Q: On the surface of prephenate dehydratase, one phenylalanine has five side chains of a 63-residue minibinder gathered around it.

The target sequence is: MNEIGRPDNDDRGGRTAFQGAPGAFSHEACVELRPWDEHVPFETFAEAIEAVKSGACDCALIPVENSTIGAVEPAATLVASAKLEQVADVWRPIQIALMALDGVEIGEIRTVSSHPVALRQCAGKLAAMGVEVVEAFDTAGAARAVAEGGDRSHAALAPLAAAEVYGLSVLRHDLQDSTENRTRFVLLARAAA

The starting binder is: SERERRIREAIEKFLEQFEKMVASGVYTEAEIRYARRKFEDFLEAVEAGSLEPDNFDIYMGLF

Backbone model:
């Protein structure tokens, strides 16, 4: 699909579909597992999988299981019935980073925002920082709000990929209190001819 | 039933969060669509019996 007017992407790879917002956890998984690809967001798991079937994307990275909730539905069912090749199958811990505007130091942070679950996953480290926590609708959106808001005392908790997507500096890596919460991803591709 | 009550609680929680999301003016139209469709997928899986209503927070926050 890299035809007229598009650069050849041989040295950048292909296109990996994922479900979710730019900077969300599935996007972070794409960055780690397929750093050479363009990462293409879709609103649903079904749409991400269909993108592989149609040729719009070369593969899809889909969460199918989580250590806390079990099967990730409808994704797990859709993957099982997709008639696509599973070319990778990996468990990844939930990794959460603290991010803020460029040039901000961690001692300047007074407020940290994220989804309630991300805040809970980091509760011990947040308590040690002595900051006010504020609930946001999601992790990636909290990061975008910090980037757009201009308040240098605000930080977000989000997947590391959100920092690059929204132009934030990472103040701390791995704020999650433990690595016990993990998600299993599968990489789907069309079967070889 | 107790399961029906927990489903109702998840719906109420989502609607409250979604109303705040829209009213804030911070989120893009695409982000709002993503949130709604993610919850629709969650609810369908719960109604089919393949997820529990109590999985709401983890599902919405980590996927």
């Amino acid at each position: 699909m890299n035809e007229i007017g598009r650069p050849d992407n041989d040295d950048r790879g292909g296109r990996t579909a994922f479900q979710g917002a730019p900077g969300a956890f599935s996007h972070e998984a794409c960055v780690e597992l397929r750093p050479w690809d363009e990462h293409v967001p879709f609103e649903t798991f079904a749409e991400a999988i269909e993108a592989v079937k149609s040729g719009a994307c070369d593969c899809a990275l889909i969460p199918v299981e989580n250590s806390t909730i079990g099967a990730v539905e409808p994704a797990a069912t859709l993957v099982a019935s997709a008639k696509l090749e599973q070319v990778a199958d990996v468990w990844r811990p939930i990794q959460i980073a603290l991010m803020a505007l460029d040039g901000v130091e961690i001692g300047e942070i007074r407020t940290v925002s994220s989804h309630p679950v991300a805040l809970r996953q980091c509760a011990g480290k947040l308590a040690a920082m002595g900051v006010e926590v504020v609930e946001a609708f999601d992790t990636a959106g909290a990061a975008r709000a910090v980037a757009e808001g201009g308040d240098r005392s605000h930080a977000a908790l989000a997947p590391l990929a959100a920092a690059e997507v929204y132009g934030l500096s990472v103040l701390r890596h791995d704020l999650q209190d433990s690595t016990e919460n993990r998600t299993r991803f599968v990489l789907l591709a069309r079967a070889a001819a | 039933s107790e399961r029906e009550r927990r489903i109702r609680e998840a719906i109420e929680k989502f609607l409250e969060q979604f109303e705040k999301m829209v009213a804030s003016g911070v989120y893009t139209e695409a982000e709002i669509r993503y949130a709604r469709r993610k919850f629709e997928d969650f609810l369908e899986a719960v109604e089919a019996g393949s997820l529990e209503p109590d999985n709401f927070d983890i599902y919405m926050g980590l996927f």

How do the two fit together?

A: That residue is target Phe137, met by binder Phe14, Gln17, Met21, Tyr27 and Ala35. The binder's second helix runs past target Glu43 and Pro74, while its third helix and tail lie against target Ile69, Val72 and Val117. All structures and effects on binding here are computed estimates, not measurements.

Q: How does Glu31Gln + Asp57Val in the binder change affinity for the target?

A: It probably lowers it greatly. In helix 2, neutral Gln31 gives up the salt bridge to target Arg144. In helix 3, Val57 trades contact with target Val117 for a backbone hydrogen bond to His115. The starting design remains the current lead.

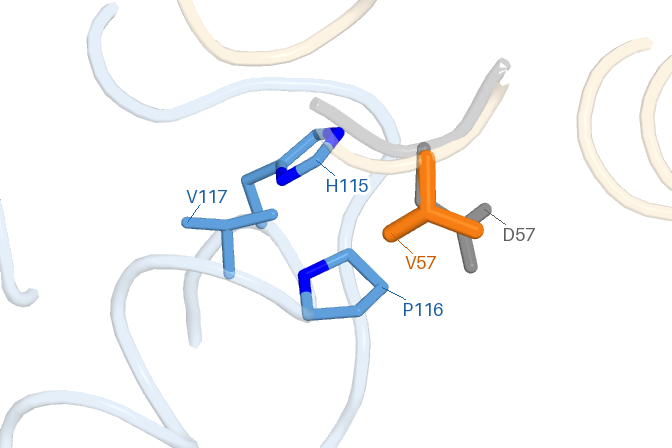
Asp57Val beside target His115, Pro116 and Val117, with the old side chain gray, the new one orange and target residues blue. Only one of the repeated predictions is pictured each time, with dashes for its possible hydrogen bonds; the discussion ignores those that don't recur across predictions.

Q: Predict the consequence of Met21Ile + Glu31Ser for target engagement.

A: Probably much weaker engagement. Ile21 in helix 1 still meets target Phe137, but Ser31 has no lasting contact. Both mutants so far remove the charge paired with target Arg144, which suggests that the salt bridge matters.

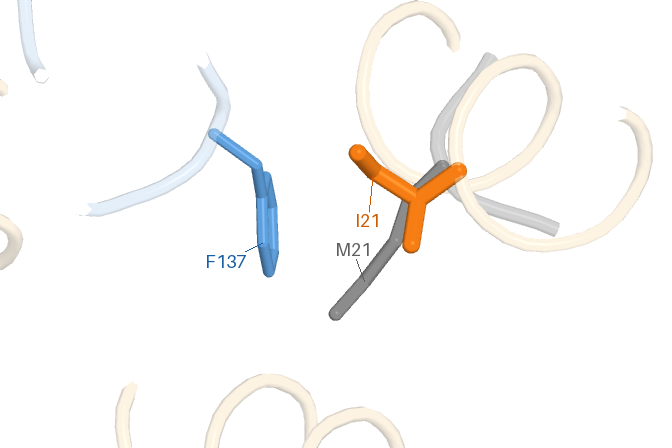
Met21Ile beside target Phe137.

Q: Up, down, or flat: binding after Tyr34Ala + Asp41Glu?

A: Up, by prediction. In helix 2, Ala34 touches target Glu43, whereas the tyrosine lay against Gly20. The longer Glu41 keeps target Pro74 and also reaches Thr44. Either replacement could be responsible, and both go forward in the current lead.

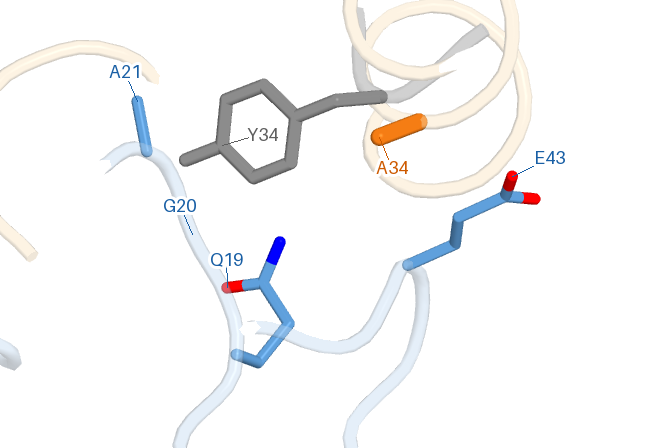
Tyr34Ala near target Gly20 and Glu43.

Q: Is the binder predicted to bind better with Asp57Thr + Phe63Met?

A: No, it is predicted to bind worse. Thr57 lacks the salt bridge that Asp57 makes to target Arg120 in the current lead. At the binder's tip, Met63 keeps most of the ring's neighbors but loses target Pro63 and the hydrogen bonds to target Ser26.

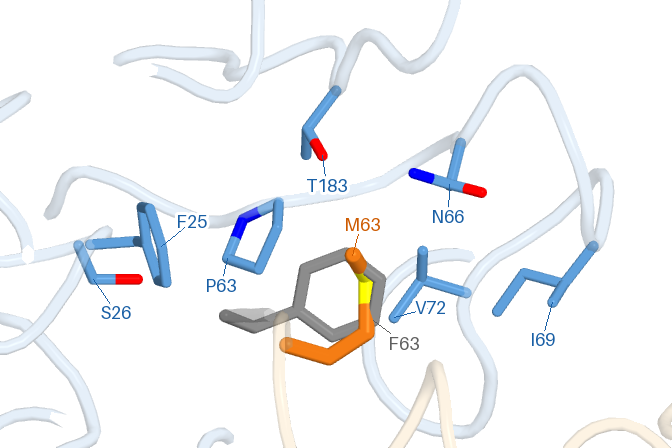
Phe63Met among target Ser26, Pro63, Ile69 and Val72.

Q: State how Tyr27Gln + Ile58Leu alters the interaction.

A: The modelled interaction is diminished. Tyr27, in the first loop, rests on target Phe137 and Gly141 and hydrogen-bonds to Asp138, whereas glutamine only grazes that patch. Leu58 adds target Val117, so the lost ring seems the likelier cause.

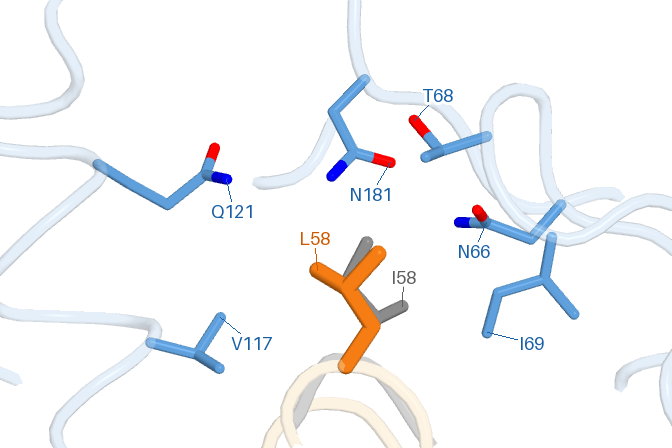
Ile58Leu near target Thr68, Ile69 and Val117.

Q: How does Gln17Glu + Met21Gln change affinity?

A: It probably lowers it. Gln21 gains a hydrogen bond to the backbone of target Glu135, but Glu17 brings a like charge near that same residue. Repulsion may contribute, as may binder Phe14 leaving target Phe137.

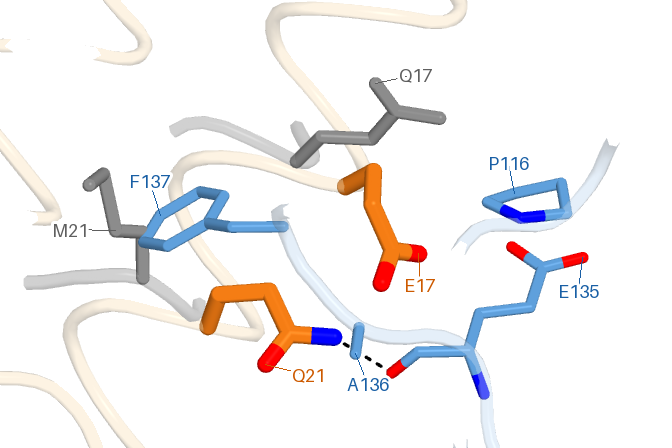
Gln17Glu and Met21Gln near target Glu135, Ala136 and Phe137.

Q: What do you expect of Asn55Ala + Leu62Met for target engagement?

A: Probably stronger engagement. Ala55 in helix 3 stays on target Ile69. In the tail, Met62 retains target Phe25, Ile94 and Val117 and adds Ala118, perhaps because a flexible chain suits this nonpolar pocket. Both replacements join the current lead.

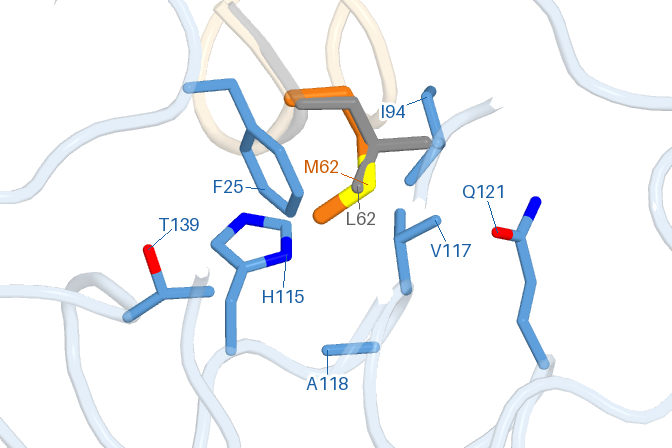
Leu62Met among target Phe25, Ile94, Val117 and Ala118.

Q: Is binding up, down, or flat after Ala34Arg + Leu51Met?

A: Predicted binding is up. Arg34 extends beyond target Glu43 to touch target Gly20 and Ala21. In the second loop, Leu51 hardly reaches the surface, while Met51 lies against target Ile69, Val72 and Glu73. Longer side chains plausibly fill gaps, and the current lead takes both.

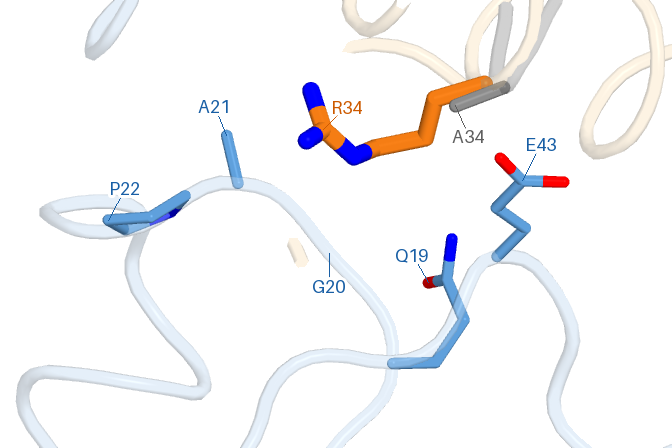
Ala34Arg near target Gly20, Ala21 and Glu43.

Q: Is it expected to bind better with Val26Trp + Glu41Leu?

A: No, the prediction is worse. Trp26 keeps the loop's backbone hydrogen bond to target Arg144 and adds Ala145 and Gly149. However, leucine cannot reproduce the hydrogen bonds from Glu41 to the backbone of target Phe45 and Ala46, which may outweigh that gain.

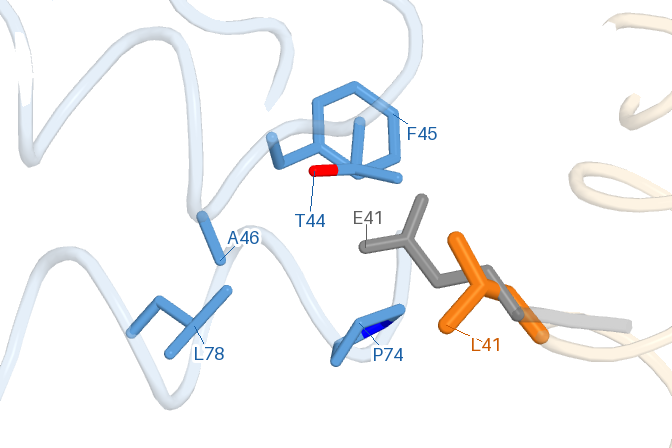
Glu41Leu near target Thr44, Phe45, Ala46 and Pro74.

Q: How does Ala55Phe + Phe63His alter the interaction?

A: It is predicted to diminish it. Phe55 adds target Thr68, but His63 retains only target Pro63 and loses the bonds to target Ser26. A polar ring may sit poorly in this largely nonpolar site.

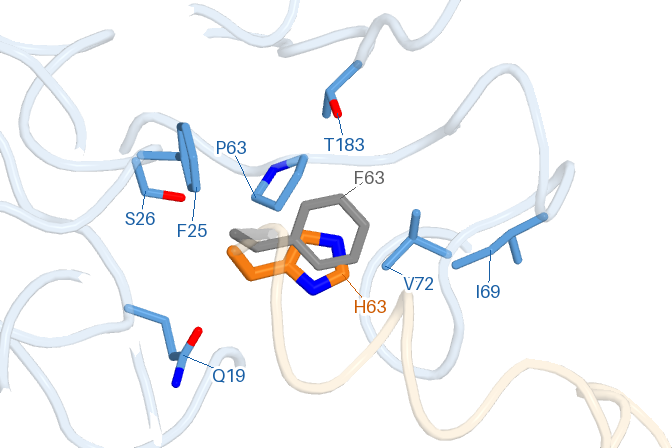
Phe63His among target Ser26, Pro63 and Val72.

Q: What does Ala45Phe + Tyr59Arg do to affinity?

A: It probably lowers it sharply. Tyr59 in helix 3 touches target Phe45 and Val72 and hydrogen-bonds to the Glu73 backbone, and arginine abandons all of that. The binder's new Phe45 shifts from target Glu73 to Pro74, Thr77 and Leu78, so its bulk could also disturb the fit.

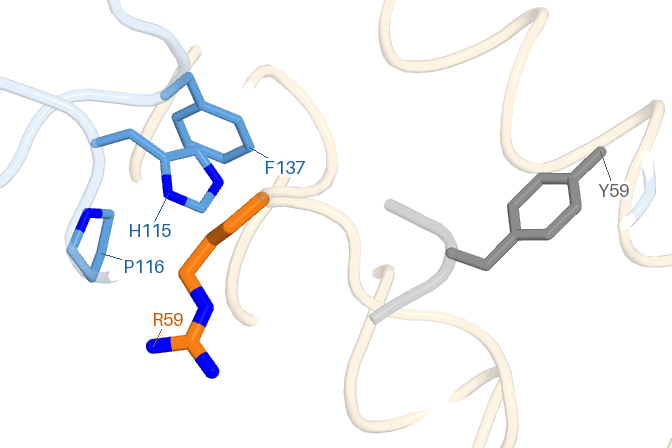
Tyr59Arg near target His115, Pro116 and Phe137, with the old binder overlaid on the new pose.

Q: Predict the consequence of Arg33Ser + Phe63Leu for engagement.

A: Probably little change, so the current lead stays. Ser33 replaces a salt bridge to target Glu43 with a hydrogen bond. Leu63 keeps only target Val72 among the ring's packing partners, yet preserves the backbone bonds to target Ser26. Those bonds may matter more than the ring.

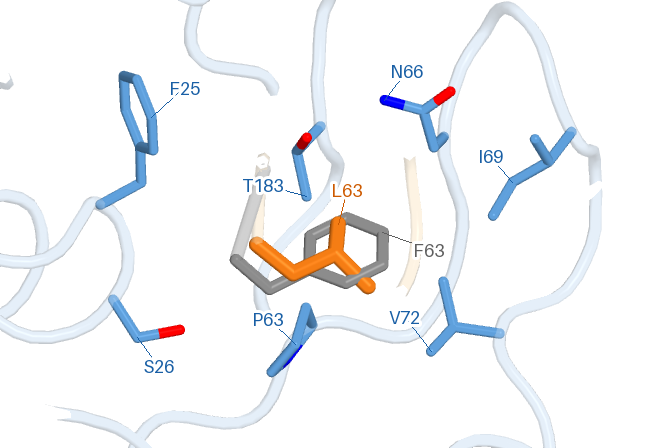
Phe63Leu among target Ser26, Ile69 and Val72.

Q: Up, down, or flat after Glu41Arg + Gly61Asn?

A: Down, as computed. Asn61 gains contact with target His115 and Val117, but Arg41 holds only target Pro74 and loses the backbone hydrogen bonds. Backbone amides generally suit a carboxylate, so reversing the charge is a plausible cause.

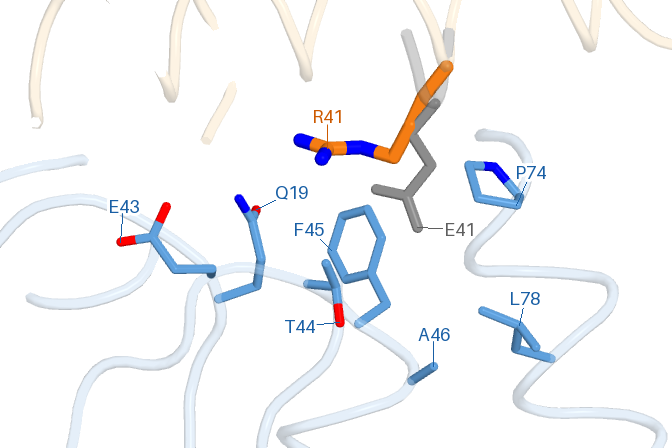
Glu41Arg near target Phe45, Ala46 and Pro74.

Q: Is predicted binding better with Phe14Leu + Met62Trp?

A: No, it is expected to be worse. Trp62 reaches further, adding target Ile96, Gln121 and Asn181, but binder positions 14, 17 and 60 all lose target Phe137. This mutant cannot separate that loss from possible crowding by tryptophan.

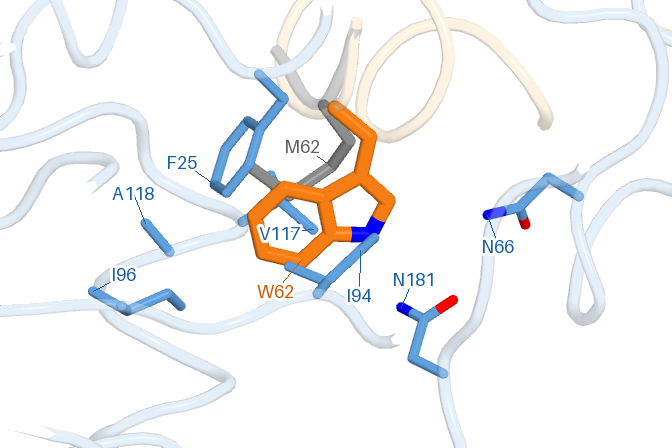
Met62Trp among target Phe25, Ile94, Ile96 and Asn181.

Q: State how Phe18Leu + Asp57Thr alters the interaction.

A: The predicted interaction is about the same, and neither replacement is kept. Phe18 in helix 1 only brushes target Phe137, so leucine has little to lose. Thr57 exchanges the salt bridge to target Arg120 for a backbone bond to His115. That tolerance points toward Phe63Met as the trouble in the earlier Thr57 mutant.

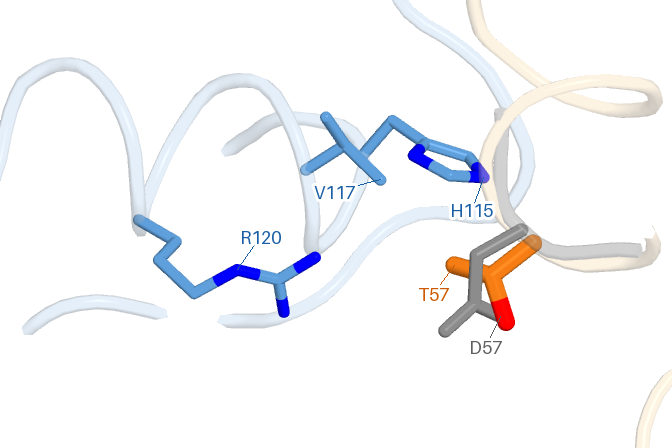
Asp57Thr near target His115, Val117 and Arg120.

Q: How does Glu41Leu + Phe63Tyr change affinity?

A: It probably lowers it greatly. Leu41 again forfeits the hydrogen bonds to the target backbone. Tyr63 loses target Ser26, Asn66, Ile69 and Thr183, perhaps because its hydroxyl does not fit. Two anchors appear to loosen at once.

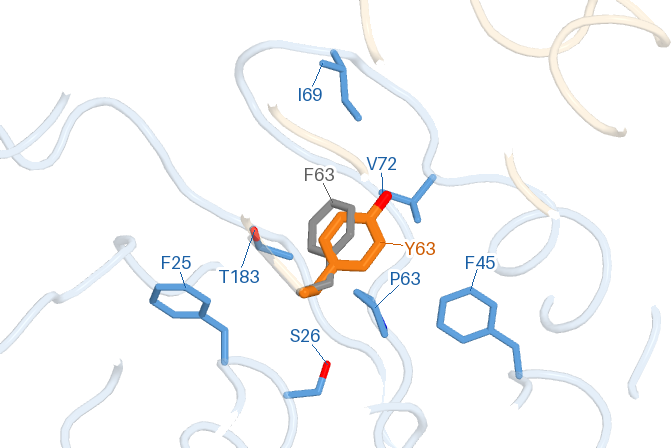
Phe63Tyr among target Ser26, Pro63 and Val72.

Q: What follows for engagement from Tyr27Gln + Ala55Leu?

A: Probably weaker engagement. Leu55 still touches target Ile69. Gln27 meets target Phe137 but loses the hydrogen bond to its backbone and the contact with Gly141. Both Gln27 mutants fall behind, which implicates the missing tyrosine without isolating it.

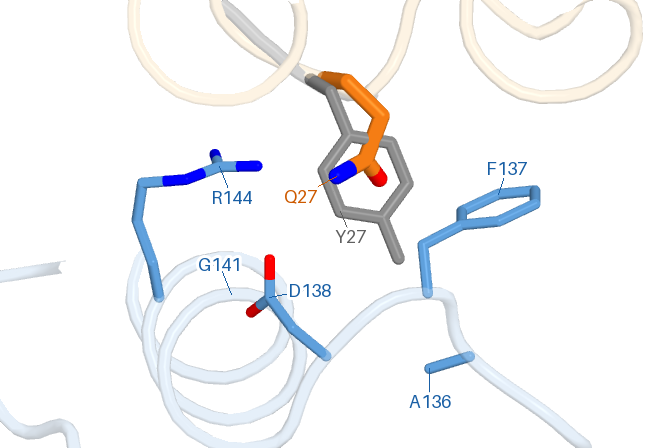
Tyr27Gln near target Phe137, Asp138 and Gly141.

Q: Up, down, or flat: binding after Ala35Leu + Met62Tyr?

A: Down, in the prediction. Despite its size, Leu35 in helix 2 scarcely meets target Phe137, where alanine sits closely. Tyr62 adds hydrogen bonds to target Val117 and Gln121, but neighboring binder Phe63 loses its bond to the backbone of target Ser26. Extra bulk at either position may be responsible.

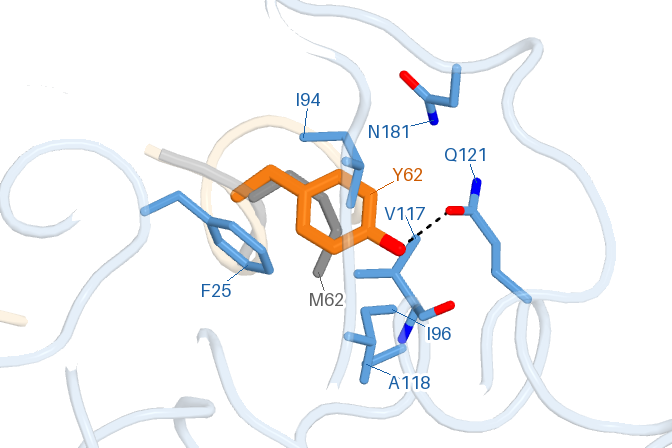
Met62Tyr among target Phe25, Val117 and Gln121.

Q: Which design comes out best overall?

A: The one carrying Tyr34Arg + Asp41Glu + Leu51Met + Asn55Ala + Leu62Met. It is predicted to bind far better than the start, with a confidently modelled interface.

Its sequence is: SERERRIREAIEKFLEQFEKMVASGVYTEAEIRRARRKFEEFLEAVEAGSMEPDAFDIYMGMF

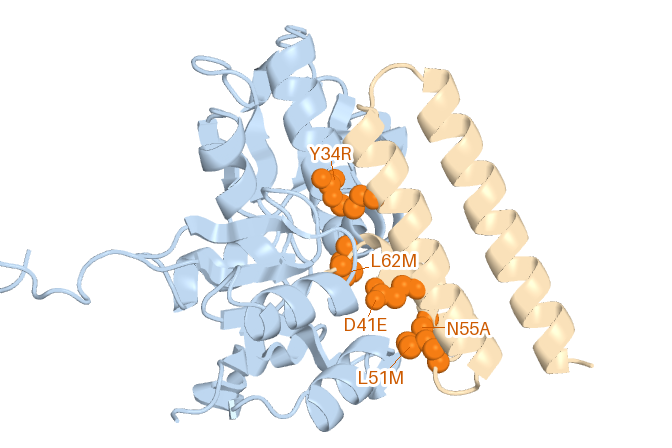
The final complex, with the target pale blue, the binder pale orange and side chains that differ from the start as orange spheres.

Q: What does this target want from a binder?

A: The replacements come in pairs, so individual roles are inferred. Around target Phe137, the predictions favor aromatic Phe14 and Tyr27 and a small Ala35, with Glu31 nearby to pair with target Arg144. Along helix 2, they favor a long Arg34 and a Glu41 that hydrogen-bonds to the target backbone. Further on, they favor flexible, nonpolar Met51 and Met62, a small Ala55 and aromatic Tyr59. Position 63 suits phenylalanine or leucine, which preserve the bonds to target Ser26.

Binder positions 18, 33 and 57 seem to tolerate some change. The predictions argue against removing the acids at 31 and 41, placing an acid near target Glu135, putting arginine at 59, or fitting large rings at 62 or polar rings at 63.